Side-chain chemistry at the interface of a nanobody and a DinB-like protein

A surface that mixes exposed hydrocarbon with charged groups asks a binder to cover the one without stranding the other. On the DinB-like domain-containing protein from Mucilaginibacter, the site is largely helical, with leucine and isoleucine set among lysines, arginines and glutamate, and a loop and strand alongside. All structures and binding effects described here are predicted by computation, and none has been measured.

Target sequence: MNIASERRAIDEALNRYRRLIDDISDERFIQTPLNGGWSYAEVYDHVLKATLKASIALERCTNNVCPPTKDGPTLAGYYILLTGSFPPFKVKASPEMEADVKRIDKEEAKNLIVKVRKRIDGIVGTIKNAKPQWRYKHPRMGMLNAGQWLKFIRIHLQHHLKQLERIRESFNRN

Starting nanobody (VHH, 114 residues): QVQLVESGGGLVQVGGSLRLSCVVSGSTIRNSNMGWYRQAPGKRREMVADIDDGDQTFYAGSVKGRFTISRDNAKKTSYLQMNNVKPEDTGVYYCRLFNGDDYWGQGTQVTVSS

Predicted complex (target, then binder):
Amino acid sequence: MNIASERRAIDEALNRYRRLIDDISDERFIQTPLNGGWSYAEVYDHVLKATLKASIALERCTNNVCPPTKDGPTLAGYYILLTGSFPPFKVKASPEMEADVKRIDKEEAKNLIVKVRKRIDGIVGTIKNAKPQWRYKHPRMGMLNAGQWLKFIRIHLQHHLKQLERIRESFNRN
Amino acid sequence: QVQLVESGGGLVQVGGSLRLSCVVSGSTIRNSNMGWYRQAPGKRREMVADIDDGDQTFYAGSVKGRFTISRDNAKKTSYLQMNNVKPEDTGVYYCRLFNGDDYWGQGTQVTVSS
């Protein structure tokens, strides 16, 4: 695991999230695509809030507050960590997750990006002090240590950048 | 704007109990992570206890079974109940609120006397 490489990839992804906002009108940002699914606003809300929650799990793994365990990632977790991609079969957000996302405006999205960047910058340096057996459960990926949580954050950010591109393409077909 | 004020610190005998409180103003604590950290002289600040937005709790191994973190969202208050205290529990205790931004209290001194 190369922590510096993961940090750089996260920064680049956040830069792309920030730049994309400038290319989207306020009206388009909250508009539901014609084929349904999340608007830009809902994707930004989801991924940035999910990153903040994951950073808490990461922080716990850098402190001796997680019981040490030999348990590791699930099969799906290993697949995601190895490939840098979610599995090819369709996985939908739970009804609870869908009810929880909001159509934030562009200023809120920009503020969340700043918070995420500040948060990652503040915790990444502590990962070197984490023991590998200090793990925190991810609902689908299983027991992850601090480095694996950071890698998940990068993979998840990149995954939703692809979703934003699909939303952009959906609007351009008209 | 957001302020965290700790109280309840002081001198306590080995084996005794102490309850720390942290009152938050300028923000709700619903859907936020609350924590208690401590710093002994010459040492780094360490996480002691943490409570997430679903009220799941986490404890450092050195305090598990002796300390209890809780919160009251209506009172915007986090608590750390410290039981069976030991000399190594001596330090400055800081309340933390995390809601995407980090907020810290001023700290309250806890001194465990033999």
């Amino acid at each position: 695991m190369n922590i510096a490489s993961e940090r750089r990839a996260i920064d680049e992804a956040l830069n792309r999230y920030r730049r994309l906002i400038d290319d989207i009108s306020d009206e388009r940002f909250i508009q539901t695509p014609l084929n349904g699914g999340w608007s830009y606003a809902e994707v930004y809300d989801h991924v940035l809030k999910a990153t903040l929650k994951a950073s808490i799990a990461l922080e716990r793994c850098t402190n001796n507050v997680c019981p040490p365990t030999k348990d590791g990632p699930t099969l799906a977790g290993y697949y995601i960590l190895l490939t840098g991609s979610f599995p090819p079969f369709k996985v939908k957000a739970s009804p609870e997750m869908e009810a929880d996302v909001k159509r934030i405006d562009k200023e809120e999205a920009k503020n969340l990006i700043v918070k995420v960047r500040k948060r990652i910058d503040g915790i990444v340096g502590t990962i070197k002090n984490a023991k590998p057996q200090w793990r925190y459960k991810h609902p689908r990926m299983g027991m992850l240590n601090a480095g694996q949580w950071l890698k998940f954050i990068r993979i998840h950010l990149q995954h939703h950048l692809k979703q934003l591109e699909r939303i952009r393409e959906s609007f351009n077909r008209n | 704007q957001v302020q965290l004020v700790e109280s309840g610190g002081g001198l306590v005998q080995v084996g005794g109990s102490l309850r720390l409180s942290c009152v938050v103003s300028g923000s709700t604590i619903r859907n936020s992570n609350m924590g208690w950290y401590r710093q002994a002289p010459g040492k780094r600040r360490e996480m002691v206890a943490d409570i997430d937005d679903g009220d799941q709790t986490f404890y450092a191994g050195s305090v598990k079974g002796r300390f209890t973190i809780s919160r009251d969202n209506a009172k915007k208050t986090s608590y750390l109940q410290m039981n069976n205290v030991k000399p190594e529990d001596t330090g400055v205790y800081y309340c933390r609120l995390f809601n995407g931004d980090d907020y810290w209290g001023q700290g309250t001194q806890v001194t465990v006397s033999s």

Numbering runs sequentially along each chain and follows no antibody scheme. Mutations are always in the nanobody. Each mutant is built from, and compared with, the best design so far, called the incumbent.

The double mutant D52E, F98V ranks far worse than the starting design. The binder's Phe98, in CDR3, originally lies against target Ile56 and Arg119, while its CDR2 residue Asp52 only grazes target Arg60 and Tyr136. The mutant has no reliably modelled binding mode, and the effects of lengthening the acid and removing the ring cannot be separated.

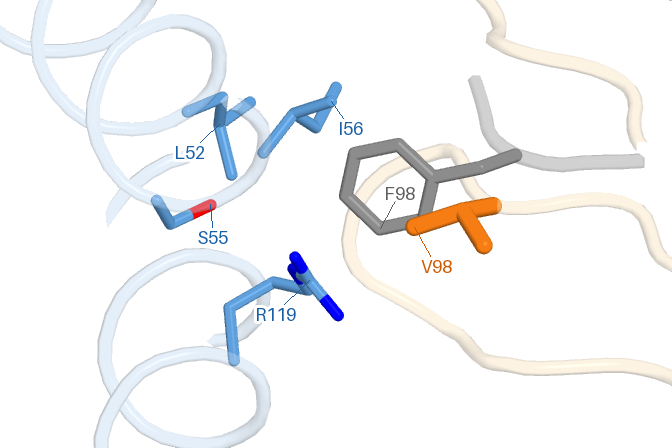
F98V near target Leu52, Ile56 and Arg119, with the old side chain gray, the new one orange and target residues blue. Each close-up shows one of several predicted models, with close polar atoms joined by dashes; the description keeps to bonds found in a majority of the models.

D50R greatly underperforms in silico. Asp50 of CDR2 forms a salt bridge with target Arg60, and the mutant cannot be placed with confidence. Arginine probably turns that attraction into repulsion while adding bulk.

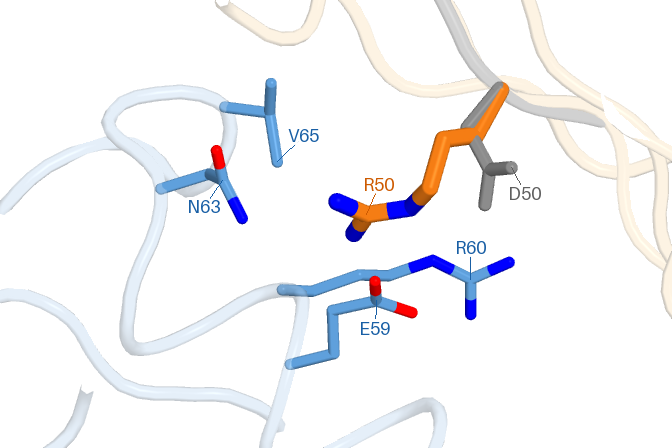
D50R, overlaid on the earlier design's pose, with target Glu59, Arg60, Asn63 and Val65.

With F98D, the modelled interaction gets much weaker. The phenyl contacts with target Ile56 and Arg119 give way to an uncertain pose. Although an acid might seem suited to a nearby arginine, a short, charged side chain is presumably a poor cover for isoleucine.

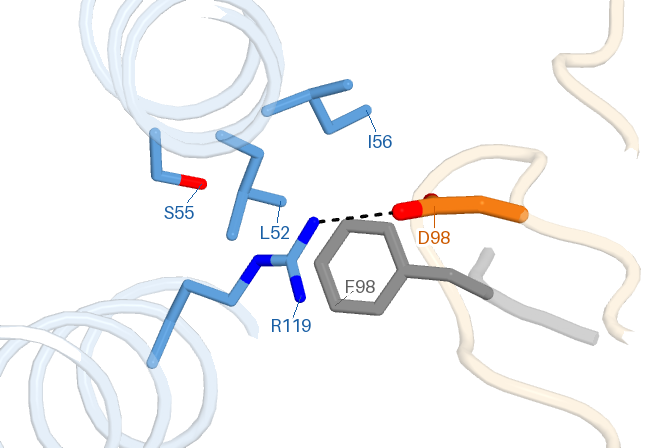
F98D with target Leu52, Ser55, Ile56 and Arg119.

N33A leaves the ranking essentially unchanged. Asn33 of CDR1 rests on target Ile56, whereas alanine merely brushes target Arg60. Elsewhere, binder Asp53 gains a salt bridge to target Lys53 and Phe98 reaches target Leu52, which may offset the loss. The mutation is not kept.

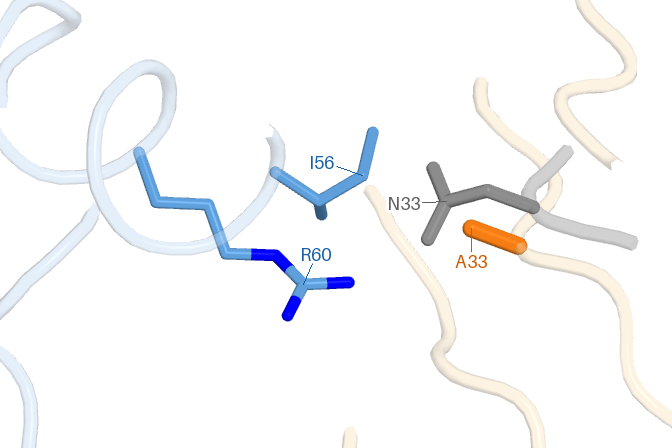
N33A with target Ile56 and Arg60.

F98A is expected to reduce affinity. Without the ring that meets target Ile56 and Arg119, no dependable pose emerges. Since alanine adds no charge, the likely problem is lost nonpolar surface.

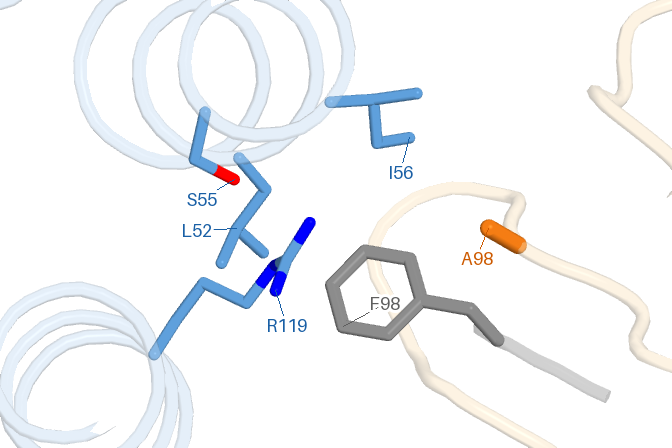
F98A with target Leu52, Ser55, Ile56 and Arg119.

D101W ranks worse. Asp101 in CDR3 both lies along target Lys115 and pairs with its charge. Tryptophan touches Lys115 and Lys118 but cannot form the salt bridge, and binder Asn33 loses target Ile56. Aromatic contact appears to be an inadequate substitute for the ion pair.

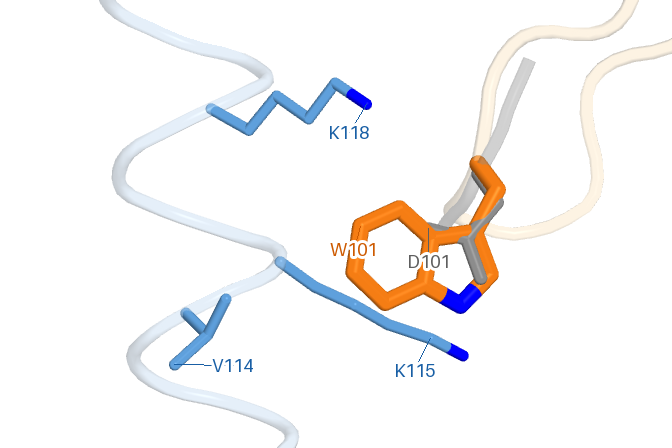
D101W with target Val114, Lys115 and Lys118.

Together, D50G and F98I underperform by a wide margin in silico. Glycine removes the carboxylate that pairs with target Arg60, and isoleucine puts a β-branched chain in place of the ring against target Ile56 and Arg119. The resulting pose is unreliable, and either mutation could be responsible.

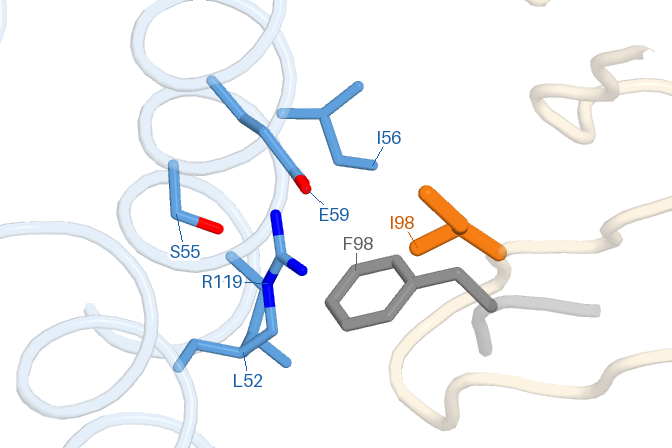
F98I with target Leu52, Ile56, Glu59 and Arg119.

The pair N33D, F58M outperforms the starting design in silico and becomes the incumbent. Binder residue 33 exchanges its contact with target Ile56 for salt bridges to Lys53 and Arg60. In CDR2, Met58 retains the contacts of phenylalanine with target Arg60, Val65 and Tyr136. Binder Asp52 gains a hydrogen bond to Tyr136 and Asp53 a salt bridge to Lys53, while framework Tyr37 and Met47 let go of target Glu59. Charge complementarity and a more flexible side chain are both plausible benefits, but this mutant cannot distinguish them.

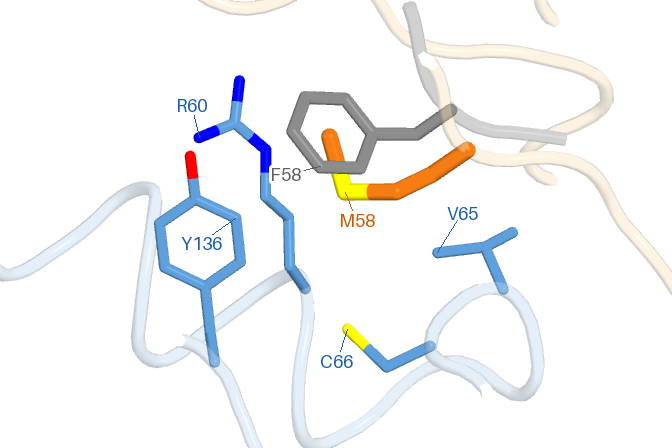
F58M with target Arg60, Val65, Cys66 and Tyr136.

F98E ranks far below the new incumbent. Phe98 now spans target Leu52, Ile56 and Arg119; glutamate keeps Ile56 and touches Lys53, with no salt bridge to either basic residue. Contacts also shift around binder Met47, Met58 and Arg96. As with aspartate, a carboxylate probably pays too much to shed water beside these aliphatic residues.

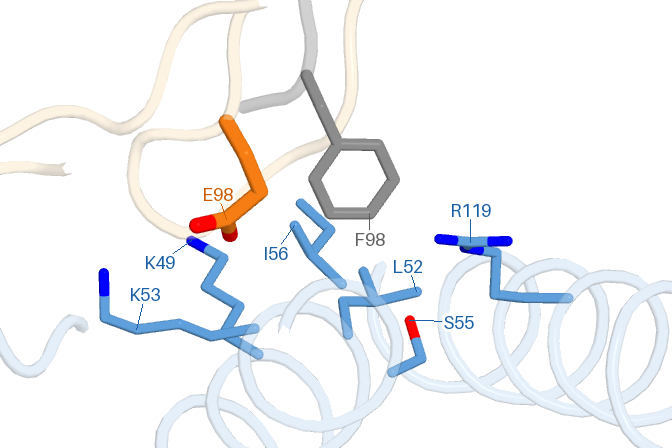
F98E with target Leu52, Lys53, Ile56 and Arg119.

The modelled interaction weakens with D53E. Asp53 of CDR2 pairs with target Lys53, but glutamate makes no persistent contact with the target. The charge is unchanged, so the extra methylene seems to misplace the carboxylate or leave it too mobile.

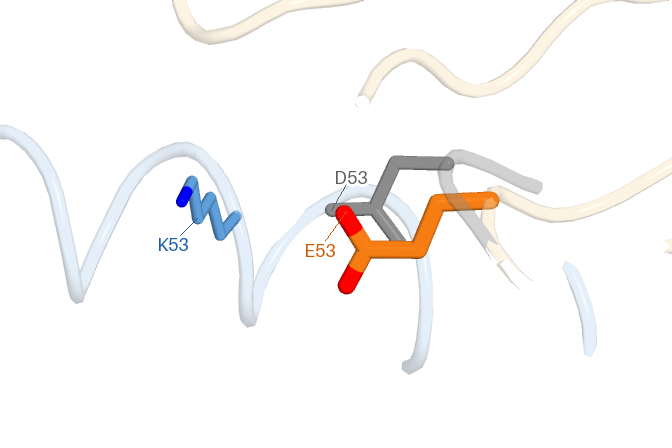
D53E with target Lys53.

F98W is expected to reduce affinity sharply. Tryptophan meets the same target residues as phenylalanine, namely Leu52, Ile56 and Arg119, so the contacts do not explain the drop. The larger ring may simply fit poorly.

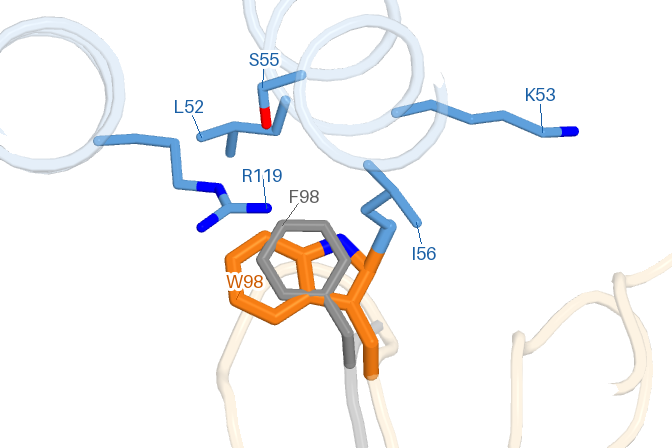
F98W with target Leu52, Lys53, Ile56 and Arg119.

F98L ranks better and is carried forward. Leucine keeps target Leu52 and Ile56 and trades Arg119 for Lys53. Meanwhile, binder Tyr37 regains its hydrogen bond to target Glu59, and both it and Met47 settle against that residue. A medium-sized hydrophobe may cover the patch while letting the framework sit closer, which would fit the poor showing of alanine, tryptophan and the acids. Valine and isoleucine appear only alongside other mutations, so their own suitability is unresolved.

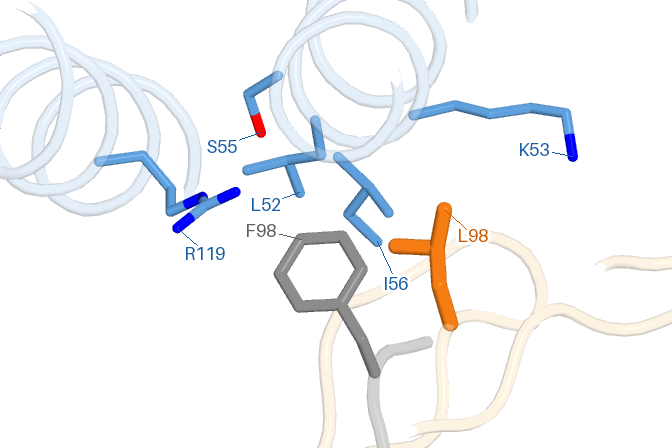
F98L with target Leu52, Lys53, Ile56 and Arg119.

Combining R96D with D101E makes the modelled interaction far weaker. In the incumbent, CDR3 Arg96 touches target Ile56 and pairs with Glu59, though it lies near the like charge of Arg119; binder Asp101 pairs with target Lys115. The mutant has no trustworthy pose. An acid facing Glu59 could be repelled and a longer acid could miss Lys115, but neither effect is isolated.

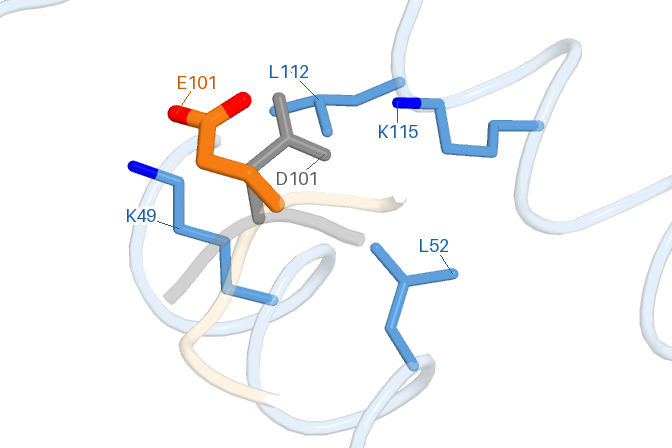
D101E, overlaid on the earlier design's pose, with target Lys49, Leu52, Leu112 and Lys115.

The reversion M58F underperforms in silico. Both side chains contact target Arg60, Val65, Cys66 and Tyr136, and the only other difference is that binder Asp101 approaches the like charge of target Glu108. The local contacts offer no explanation, though methionine may conform better to this uneven surface. This single mutation does show that Met58 is favored in the present background.

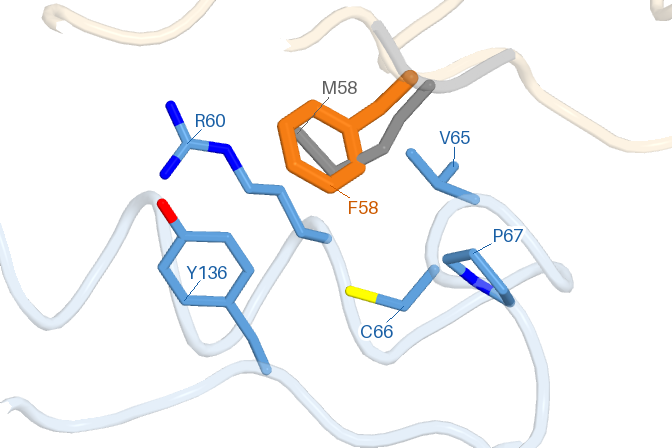
M58F with target Arg60, Val65, Cys66 and Tyr136.

D102L is expected to enhance affinity, and the mutant takes over as incumbent. Asp102 of CDR3 offers only a backbone hydrogen bond to target Lys115. Leucine preserves it and adds side-chain contact with target Leu52 and Arg119, whose long stem is itself nonpolar. There are costs: binder Leu98 leaves target Ile56, and binder Arg96 loses its salt bridge to Glu59 and now lies near Arg60 instead of Arg119. The added hydrophobic cover apparently outweighs them.

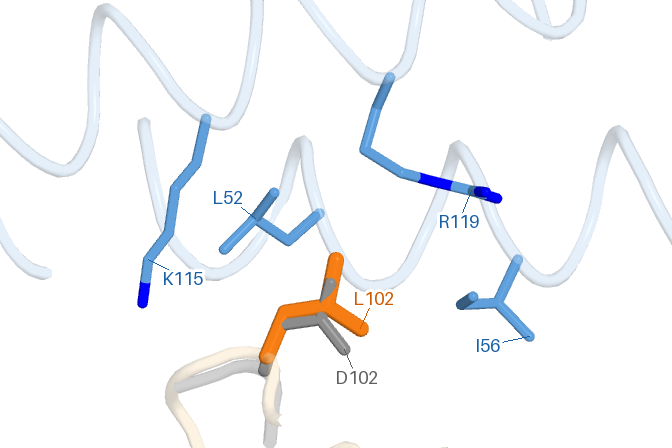
D102L with target Leu52, Ile56, Lys115 and Arg119.

D33S ranks about level with the incumbent and is not adopted. The salt bridges to target Lys53 and Arg60 disappear, leaving serine in marginal contact with Arg60, and binder Asp52 no longer leans on target Tyr136. These ion pairs seem to add little, perhaps because binder Asp50 and Asp53 already serve the same target residues.

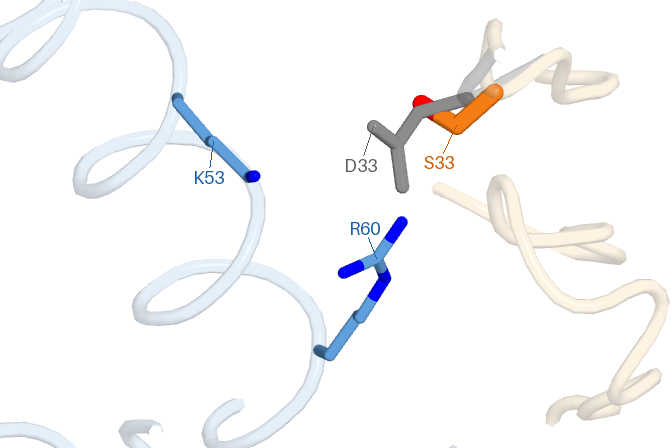
D33S with target Lys53 and Arg60.

For D101E with L102Q, a large loss of affinity is predicted. The mutations alter both the acid paired with target Lys115 and the leucine covering target Leu52 and Arg119, and no convincing pose remains. Greater length at one position or greater polarity at the other could account for this; D101E is again not tested alone.

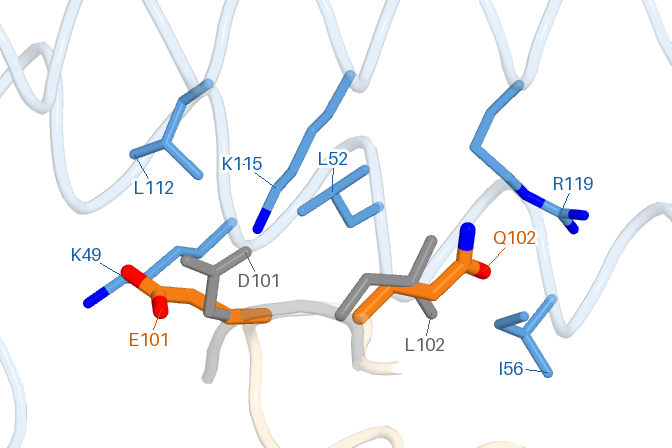
D101E and L102Q, overlaid on the earlier design's pose, with target Leu52, Leu112, Lys115 and Arg119.

Y59L makes no appreciable difference in silico, and the incumbent stands. At this CDR2 position, tyrosine and leucine alike only skim target Asn64 and Val65, consistent with a peripheral role.

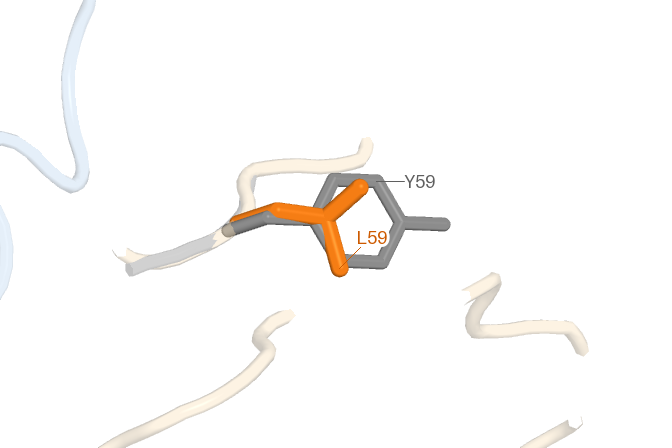
Y59L, with no target residue near enough to be drawn.

The best design overall carries N33D, F58M, F98L and D102L. It ranks far better than the starting nanobody, and its interface is predicted with confidence.

Final sequence: QVQLVESGGGLVQVGGSLRLSCVVSGSTIRNSDMGWYRQAPGKRREMVADIDDGDQTMYAGSVKGRFTISRDNAKKTSYLQMNNVKPEDTGVYYCRLLNGDLYWGQGTQVTVSS

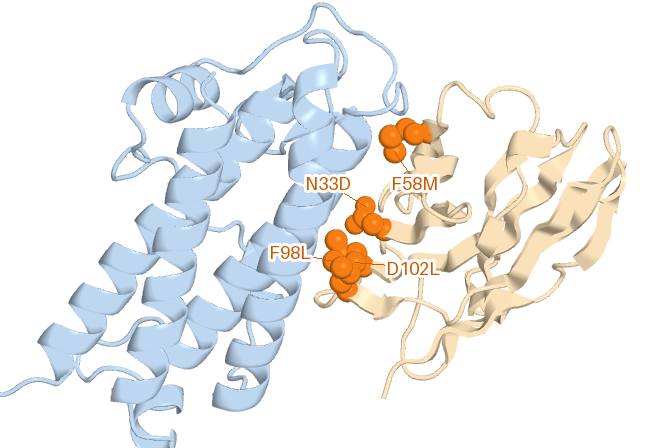
The final complex, with the target pale blue, the binder pale orange and side chains that differ from the start shown as orange spheres.

The predictions favor a binder that covers this target's hydrocarbon with moderately sized nonpolar side chains and meets its basic residues with short acids. Leucines at binder positions 98 and 102 share target Leu52, extending to Lys53 and Arg119 respectively, and methionine at 58 lies over target Arg60, Val65 and Tyr136. Aspartates are favored at binder positions 50, 53 and 101, facing target Arg60, Lys53 and Lys115 in turn.

Other modelled contacts are not tested individually. Binder Asp52 engages target Tyr136 and Lys137, Arg96 rests on target Ile56, and framework Tyr37 and Met47 meet target Glu59. Framework Arg44 and Lys64 hydrogen-bond to the target backbone at Gly122 and Asn64. Binder positions 33 and 59 appear tolerant of the substitutions tried.

The predictions disfavor an acid, alanine or tryptophan at binder position 98, arginine at 50, glutamate at 53, phenylalanine at 58 and tryptophan at 101. Despite the site's positive charge, acids appear useful only where they can reach a partner, and nonpolar side chains appear to gain more from fit than from size.